Q: The target is the hydrogenase isoenzymes formation protein HypC from Vibrio, with this sequence: MCLCIPSCVIEVRPDTQTALVETMGVVKEVSTHLIAEPVHVGEHLLIHVGFAISKIDQEEARKSLETYQKLMDEIDPEQAWIG

The starting antibody Fv, numbered sequentially along each chain, is: VH: QVQLVESGAEVKKPGSSVKVSCKASGGLSSILALSWVRQAPGRGLEWMGRFLFILEDTNYAQNFPGRVTITADKSTSTVYMELRSLTSDDTAVYYCARNEDDTGMDVWGQGTMVTVSS VL: AIRMTQSPSTLSASVGDRVTITCRASQTVYHSLAWYQQKPGKAPKLLIYDASNLQSGVPSRFSGSGSGTEFTLTISSLQPDDFATYYCQQDSLHRPSTFGQGTRLEIK

Co-folded model of the target and the binder:
């Protein structure tokens, strides 16, 4: 199951249309090819399979991360292995 | 479950081209990207390029400059790889493989042997 | 292009051994690293994705670790079915991918 998870921009690389984002301590390089507006450090992006698909404001990002954290806390780690 | 079925083995002469097909039995709607990977006899894996369904675009390995074209036909759920200007160094098994996520190719075709000889 | 270098090229080991294979990237690939097993005449099989996540159906004796430029694949207790060639791959959809040159794991 692939969930869209908000990530905070920590670095922008316009020359390659990529950005570094961070979620829960994990840094990942993602493509910003699908985002028409300029991306800035500190903004939050929704990420799907390595591509930023939209910007999200800080309050919506906080709510989404809280929901995600609750889902992860409810999943048995051994059953999470299945999917 | 997705299965990738490749076209049959080919024997080609130097200077010619080959076009290998890869049909996804479960359709292309669940596939983020489909890559081509080759392996010469007794050698390692060599990534050639991929078709990105999210962008309808391609990216290619730098070591095949201008020789590889990857295209997709959504109506037949088939991706093609064409390799031009063949030499004996292009003799290899050619695999297609899909990405289910951003990293890792989880489903592979059975491989297509392409032999280039005079 | 990002170069991926595996070590060792060939590894001899006995059933029951703990085996570690290393993969080094020429620049950071963050966590975008996969490991594959390949047996003669067969397509590669995905073992590990995102550096440390075990693919469905892969035995738990396989594990991956590392980030950035240094990665390891570990087999905690080698089984007869594990004698094969192993490849690492840096893989992100937005850029070209590269495989390591492979590590052949042989019975001692």
């Amino acid at each position: 199951m692939c969930l869209c998870i908000p990530s905070c921009v920590i670095e922008v690389r316009p020359d390659t249309q990529t950005a570094l984002v961070e979620t829960m301590g994990v840094v990942k390089e993602v493509s910003t090819h699908l985002i028409a507006e300029p991306v800035h450090v500190g903004e939050h992006l929704l990420i799907h399979v390595g591509f930023a698909i939209s910007k999200i404001d800080q309050e919506e990002a906080r709510k989404s991360l809280e929901t995600y954290q609750k889902l992860m806390d409810e999943i048995d780690p051994e059953q999470a292995w299945i999917g | 479950q997705v299965q990738l079925v490749e076209s049959g083995a080919e024997v080609k002469k130097p200077g010619s081209s080959v076009k290998v097909s890869c049909k996804a039995s479960g359709g292309l709607s669940s596939i983020l990207a489909l890559s081509w990977v080759r392996q010469a006899p007794g050698r390692g894996l060599e990534w050639m390029g991929r078709f990105l369904f999210i962008l309808e675009d391609t990216n290619y390995a730098q070591n095949f400059p201008g020789r590889v074209t990857i295209t997709a036909d959504k109506s037949t759920s088939t991706v093609y790889m064409e390799l031009r200007s063949l030499t004996s160094d292009d003799t290899a098994v050619y695999y297609c493989a899909r990405n289910e996520d951003d990293t890792g190719m989880d489903v592979w075709g059975q491989g297509t042997m392409v032999t280039v000889s005079s | 292009a990002i170069r991926m270098t595996q070590s060792p090229s060939t590894l001899s080991a006995s059933v029951g051994d703990r085996v570690t294979i290393t993969c080094r990237a020429s620049q950071t690939v963050y966590h975008s690293l996969a490991w594959y097993q390949q047996k003669p005449g067969k397509a590669p099989k995905l073992l590990i994705y995102d550096a440390s996540n075990l693919q469905s159906g892969v035995p738990s004796r396989f594990s991956g670790s590392g980030s950035g430029t240094e990665f390891t694949l570990t087999i905690s207790s080698l089984q007869p079915d594990d004698f094969a060639t192993y490849y690492c791959q840096q893989d992100s959809l937005h850029r070209p991918s590269t495989f390591g040159q492979g590590t052949r794991l042989e019975i001692k």

A: The structures here are models, so every effect on binding is a prediction and not a measurement.

Q: What happens with heavy-chain Ile54Asn, in CDR-H2?

A: It is favored by the calculation and becomes the parent sequence. The starting antibody has no reliable placement on the target, whereas this variant docks with Asn54 against target His48. Removing a branch next to the backbone may help, but there are no earlier contacts to compare.

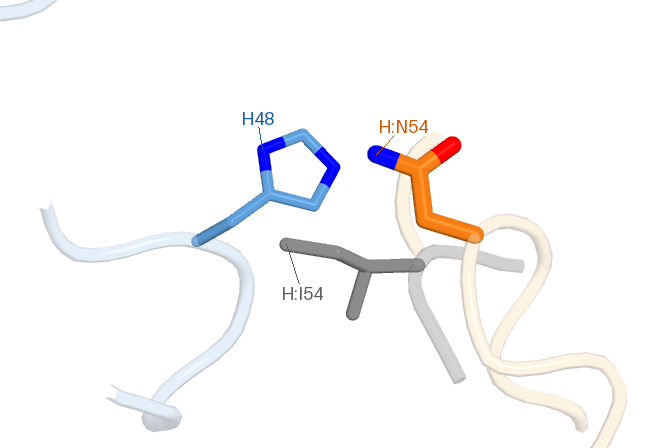
Heavy-chain Ile54Asn near target His48, with the old binder laid onto the new pose, the old side chain gray, the new one orange and target residues blue. Throughout, dashed lines are the polar contacts of just the one model drawn; the text counts only contacts that most of the models share.

Q: Next is heavy-chain Leu55Tyr + Asp102Ile, in CDR-H2 and CDR-H3. How does it fare?

A: The predicted effect is strongly negative. In the parent sequence, Leu55 rests on target Leu34 and Phe51, while Asp102 hydrogen-bonds to target Lys28 through its own backbone, and also to the backbone of target Val49. The variant has no dependable pose, and either edit could be responsible.

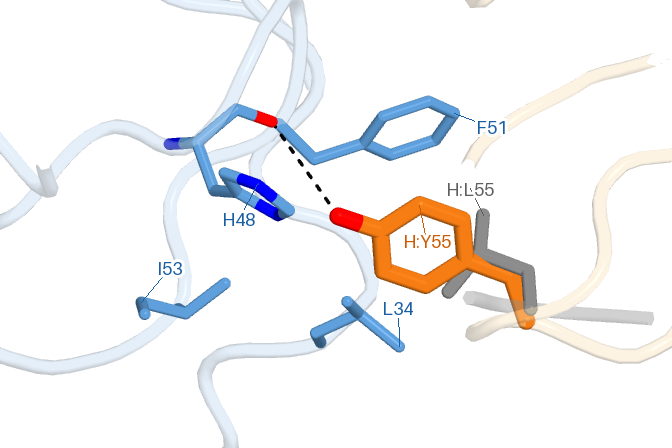
Heavy-chain Leu55Tyr with target Leu34, His48, Phe51 and Ile53.

Q: And heavy-chain Leu55Asp alone?

A: It is predicted to be highly deleterious, and the model no longer settles on a complex. Leucine offers a nonpolar surface to target Leu34 and Phe51. Aspartate would bring a charge to that greasy patch, which probably costs it water without supplying a partner.

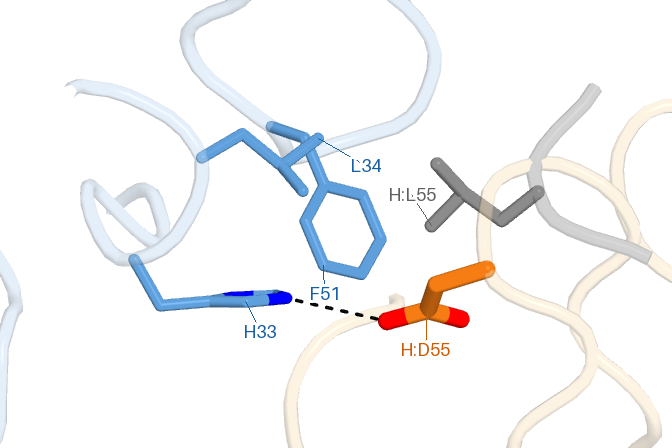
Heavy-chain Leu55Asp beside target His33, Leu34 and Phe51.

Q: What does light-chain Asp50Asn do in CDR-L2?

A: The predicted effect is positive, and the edit joins the parent sequence. Asp50 lies against target Val26 and forms a salt bridge with target Lys28. Asn50 keeps the valine contact and hydrogen-bonds to the lysine instead. A neutral amide may be easier to bury beside valine, enough to offset the lost charge pair.

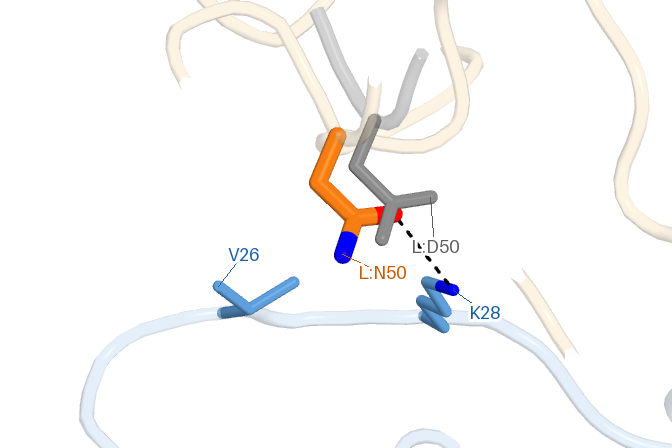
Light-chain Asp50Asn with target Val26 and Lys28.

Q: How about heavy-chain Asp101Ile + light-chain Ser56Gly?

A: The calculation strongly disfavors the pair. Neither Asp101 in CDR-H3 nor Ser56 in CDR-L2 touches the target consistently, yet the variant cannot be placed reliably. The contacts do not explain this result.

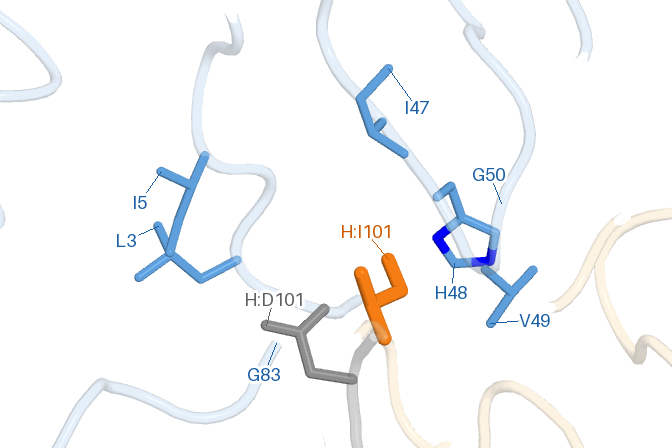
Heavy-chain Asp101Ile overlaid on the parent's pose, near target Leu3, Ile5, His48 and Val49.

Q: What comes of light-chain Tyr30Arg, in CDR-L1?

A: It is predicted to be very deleterious, leaving the docking uncertain. Tyr30 hydrogen-bonds to target Arg13 and lies across target Leu20, Val27 and Glu29. Arginine lacks the aromatic ring for that surface, and its charge may be unwelcome near Arg13.

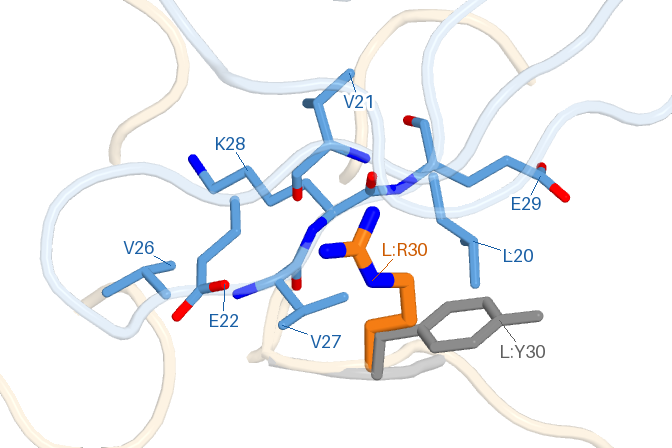
Light-chain Tyr30Arg overlaid on the parent's pose, with target Leu20, Val27 and Glu29.

Q: And light-chain His94Tyr, in CDR-L3?

A: This has a large negative predicted effect, with no trustworthy pose. His94 hydrogen-bonds to target Glu29, including its backbone, and nestles among target Glu29, Val30, Ser31, Gly50 and Phe51. Tyrosine is longer and lacks the ring nitrogens, so it probably cannot reproduce that fit.

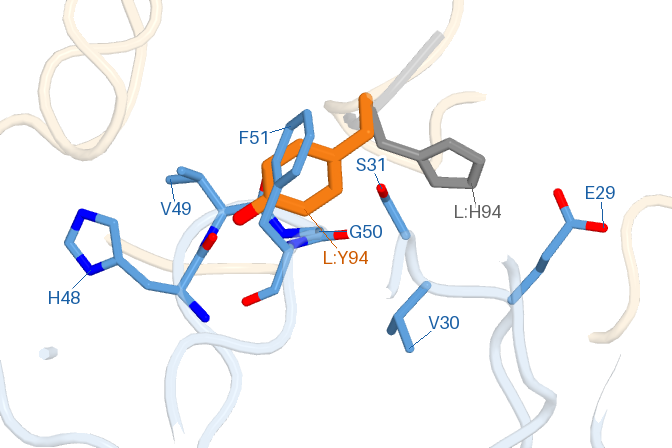
Light-chain His94Tyr overlaid on the parent's pose, among target Glu29, Val30, Ser31, Gly50 and Phe51.

Q: What about heavy-chain Leu55Ile?

A: It is heavily disfavored by the calculation. The parent sequence has Leu55 against target Leu34 and Phe51, while the variant finds no clear placement. Isoleucine is similarly hydrophobic but branches closer to the backbone, so shape may matter, at least with the loops arranged as they are here.

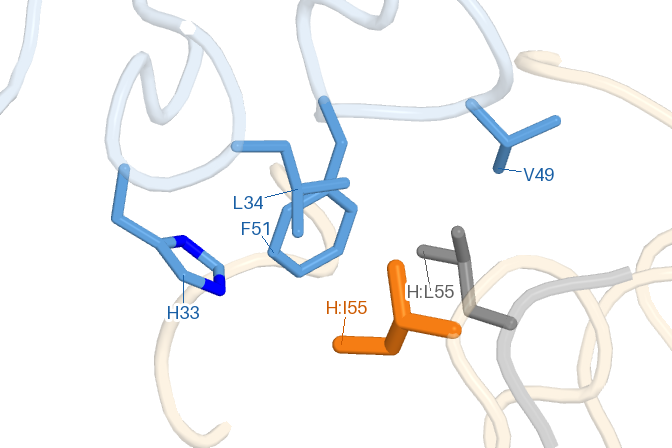
Heavy-chain Leu55Ile with target His33, Leu34, Val49 and Phe51.

Q: How does heavy-chain Asp101Ser turn out?

A: The predicted effect is sharply negative, and the pose becomes unreliable. Asp101 has no lasting target contact to lose. It might support the shape of CDR-H3, although the contacts cannot show that.

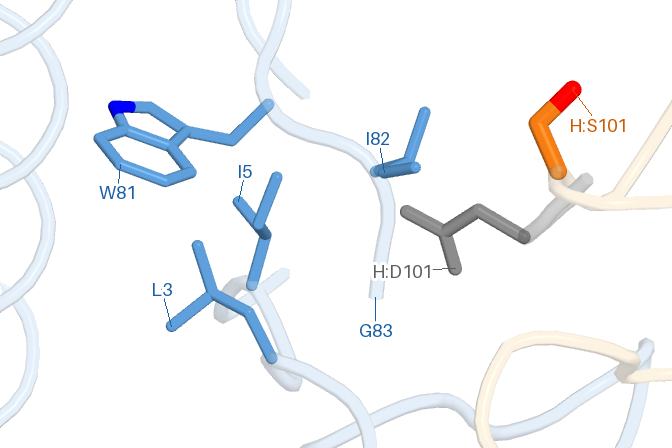
Heavy-chain Asp101Ser overlaid on the parent's pose, near target Leu3, Ile5 and Trp81.

Q: What is the outcome for light-chain Tyr30Ile + Leu93Arg?

A: Together they are predicted to be severely deleterious, with no well-defined complex. Isoleucine cannot make Tyr30's hydrogen bond to target Arg13, and arginine puts a charge where Leu93 of CDR-L3 meets target Val49. Both are plausible costs, and this round cannot separate them.

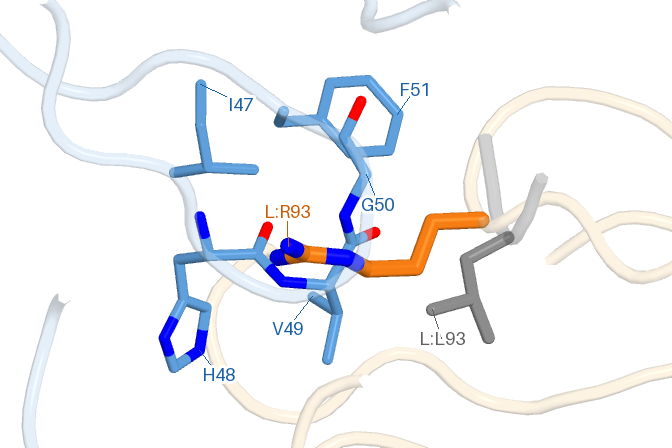
Light-chain Leu93Arg overlaid on the parent's pose, near target His48, Val49 and Phe51.

Q: And heavy-chain Asn99Asp + Asp102Trp, both in CDR-H3?

A: The pair is favored by the calculation and is carried forward. Position 99 makes no persistent target contact before or after. Asp102 has a hydrogen bond from its backbone to target Lys28, whereas Trp102 spreads over target Ile5, Thr23, Val26 and Lys28. The pose shifts, and heavy-chain Asp101 now touches target His48 and hydrogen-bonds to the backbone of target Val49. A broad indole plausibly suits this largely nonpolar surface, but neither edit can take the credit alone.

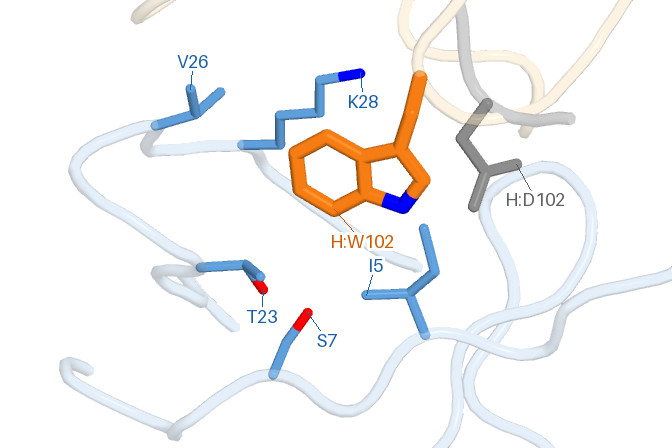
Heavy-chain Asp102Trp with target Ile5, Thr23, Val26 and Lys28, the old binder laid onto the new pose.

Q: What follows from heavy-chain Trp102Tyr + light-chain Arg95Tyr?

A: The calculation disfavors this by a wide margin and yields no convincing pose. Tyrosine offers a smaller ring than Trp102 to target Ile5, Thr23, Val26 and Lys28. In CDR-L3, it cannot keep Arg95's salt bridge with target Glu29. Either loss could matter.

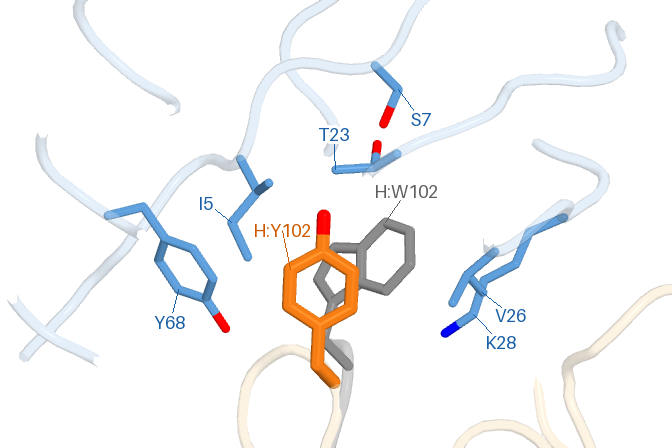
Heavy-chain Trp102Tyr overlaid on the parent's pose, with target Ile5, Thr23, Val26, Lys28 and Tyr68.

Q: How does light-chain Tyr30Val compare?

A: Its predicted effect is strongly negative, and the docking is again uncertain. Valine has no hydroxyl for target Arg13 and is probably too short to span target Leu20, Val27 and Glu29. Along with the arginine and isoleucine variants, this suggests a need for both a ring and a polar tip.

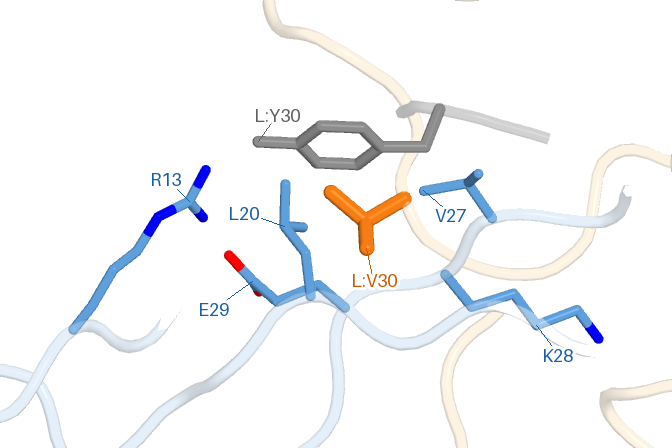
Light-chain Tyr30Val overlaid on the parent's pose, near target Arg13, Leu20, Val27 and Glu29.

Q: What about light-chain Ser56Thr + Ser92Tyr?

A: This is predicted to be highly deleterious, with no settled placement. Ser56 only grazes target Gln79, and Ser92 in CDR-L3 just brushes target Glu29 and Gly50. Tyrosine might crowd the interface, but such faint contacts explain little.

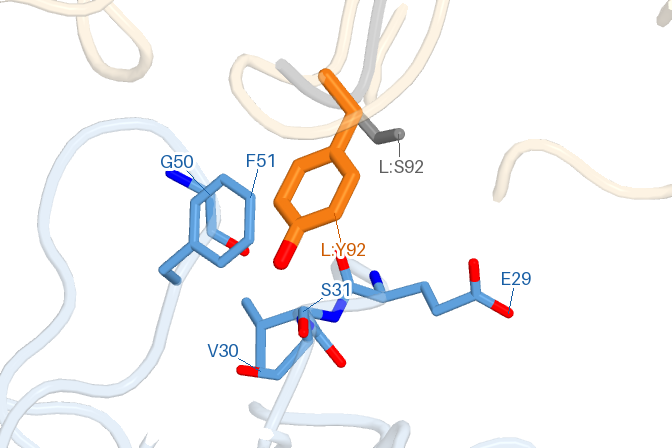
Light-chain Ser92Tyr overlaid on the parent's pose, beside target Glu29, Gly50 and Phe51.

Q: And heavy-chain Asp101Pro + light-chain Ser92Trp?

A: The combination is strongly disfavored by the calculation, and its pose is unreliable. Asp101 now sits against target His48 and Val49, hydrogen-bonding to the backbone of target Val49 and Gly50. Proline has neither a carboxylate nor a backbone NH, and it restricts the loop. Tryptophan may also be too bulky in place of Ser92, so the cause remains open.

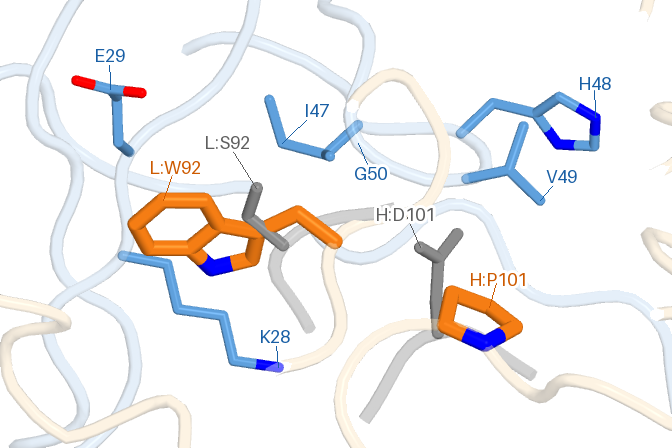
Heavy-chain Asp101Pro + light-chain Ser92Trp overlaid on the parent's pose, with target Glu29, His48, Val49 and Gly50.

Q: What happens with heavy-chain Leu55Ile + light-chain Leu93Phe?

A: The pair is predicted to be roughly neutral, and the parent sequence stays. Ile55 keeps target Phe51 but loses target Leu34. Phe93 contacts target Val49 as leucine does, while light-chain His94 loses its contact with target Gly50. Leu55Ile alone fares far worse in the earlier parent, so its cost seems to depend on context, perhaps the altered CDR-H3 or the accompanying phenylalanine.

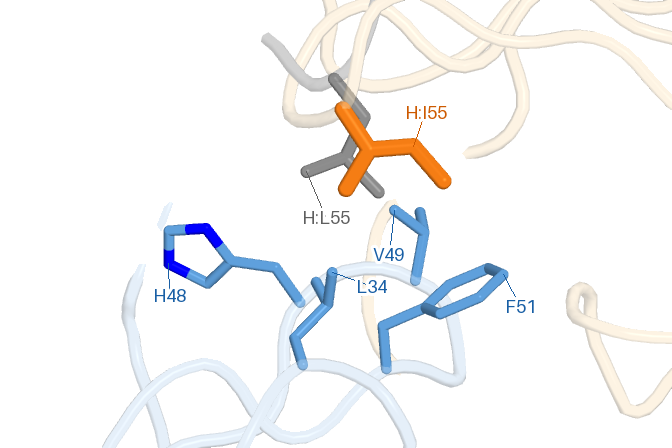
Heavy-chain Leu55Ile with target Leu34, His48, Val49 and Phe51.

Q: How does heavy-chain Leu32Asn + Asn54Met fare?

A: It is predicted to be beneficial, and both edits are kept. In CDR-H1, Leu32 touches target His48 and Val49, while Asn32 retains only His48. Met54 gives up asparagine's hydrogen bond to target His48 but stays against it and also reaches target Ile53. A long, flexible, nonpolar side chain may repay the lost bond, though its contribution is not isolated from that of Asn32.

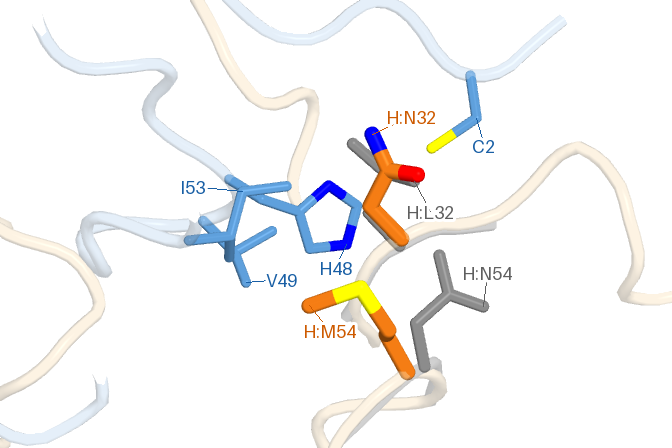
Heavy-chain Leu32Asn + Asn54Met with target Cys2, His48, Val49 and Ile53.

Q: Which design is best overall?

A: That one, which the calculation favors far above the start and models with a confident interface. It carries heavy-chain Leu32Asn + Ile54Met + Asn99Asp + Asp102Trp and light-chain Asp50Asn.

Its sequence is: VH: QVQLVESGAEVKKPGSSVKVSCKASGGLSSINALSWVRQAPGRGLEWMGRFLFMLEDTNYAQNFPGRVTITADKSTSTVYMELRSLTSDDTAVYYCARDEDWTGMDVWGQGTMVTVSS VL: AIRMTQSPSTLSASVGDRVTITCRASQTVYHSLAWYQQKPGKAPKLLIYNASNLQSGVPSRFSGSGSGTEFTLTISSLQPDDFATYYCQQDSLHRPSTFGQGTRLEIK

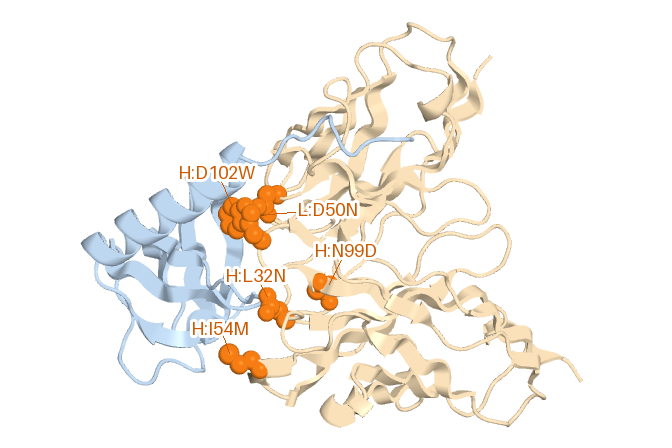
The whole final complex, with the target pale blue, the binder pale orange and side chains that differ from the start as orange spheres.

Q: What does this target want from a binder?

A: The predictions favor nonpolar cover with well-placed hydrogen bonds. Around target His48, Val49, Phe51 and Ile53, that means heavy-chain Leu52, Leu55 and an unbranched residue such as Met54, with Asn32 alongside and a hydrophobic residue at light-chain 93. Heavy-chain Asp101 bonds to the backbone of target Val49. Heavy-chain Trp102 supplies a large ring for target Ile5, Thr23, Met24 and Val26, and hydrogen-bonds to target Tyr68.

On the light chain, the predictions favor Tyr30 reaching target Arg13, a neutral Asn50 beside target Val26 and Lys28, and His94 and Arg95 engaging target Glu29. Light-chain His31 bonds to the backbone of target Val27, while framework Lys45, Leu47, Val58 and Pro59 meet target Trp81, though no round tests these.

The predictions argue against charge at heavy-chain 55 and against replacing heavy-chain Asp101 or light-chain Tyr30 and His94. Large rings at light-chain 92 and the loss of light-chain Arg95 also look risky, although that evidence comes only from paired edits.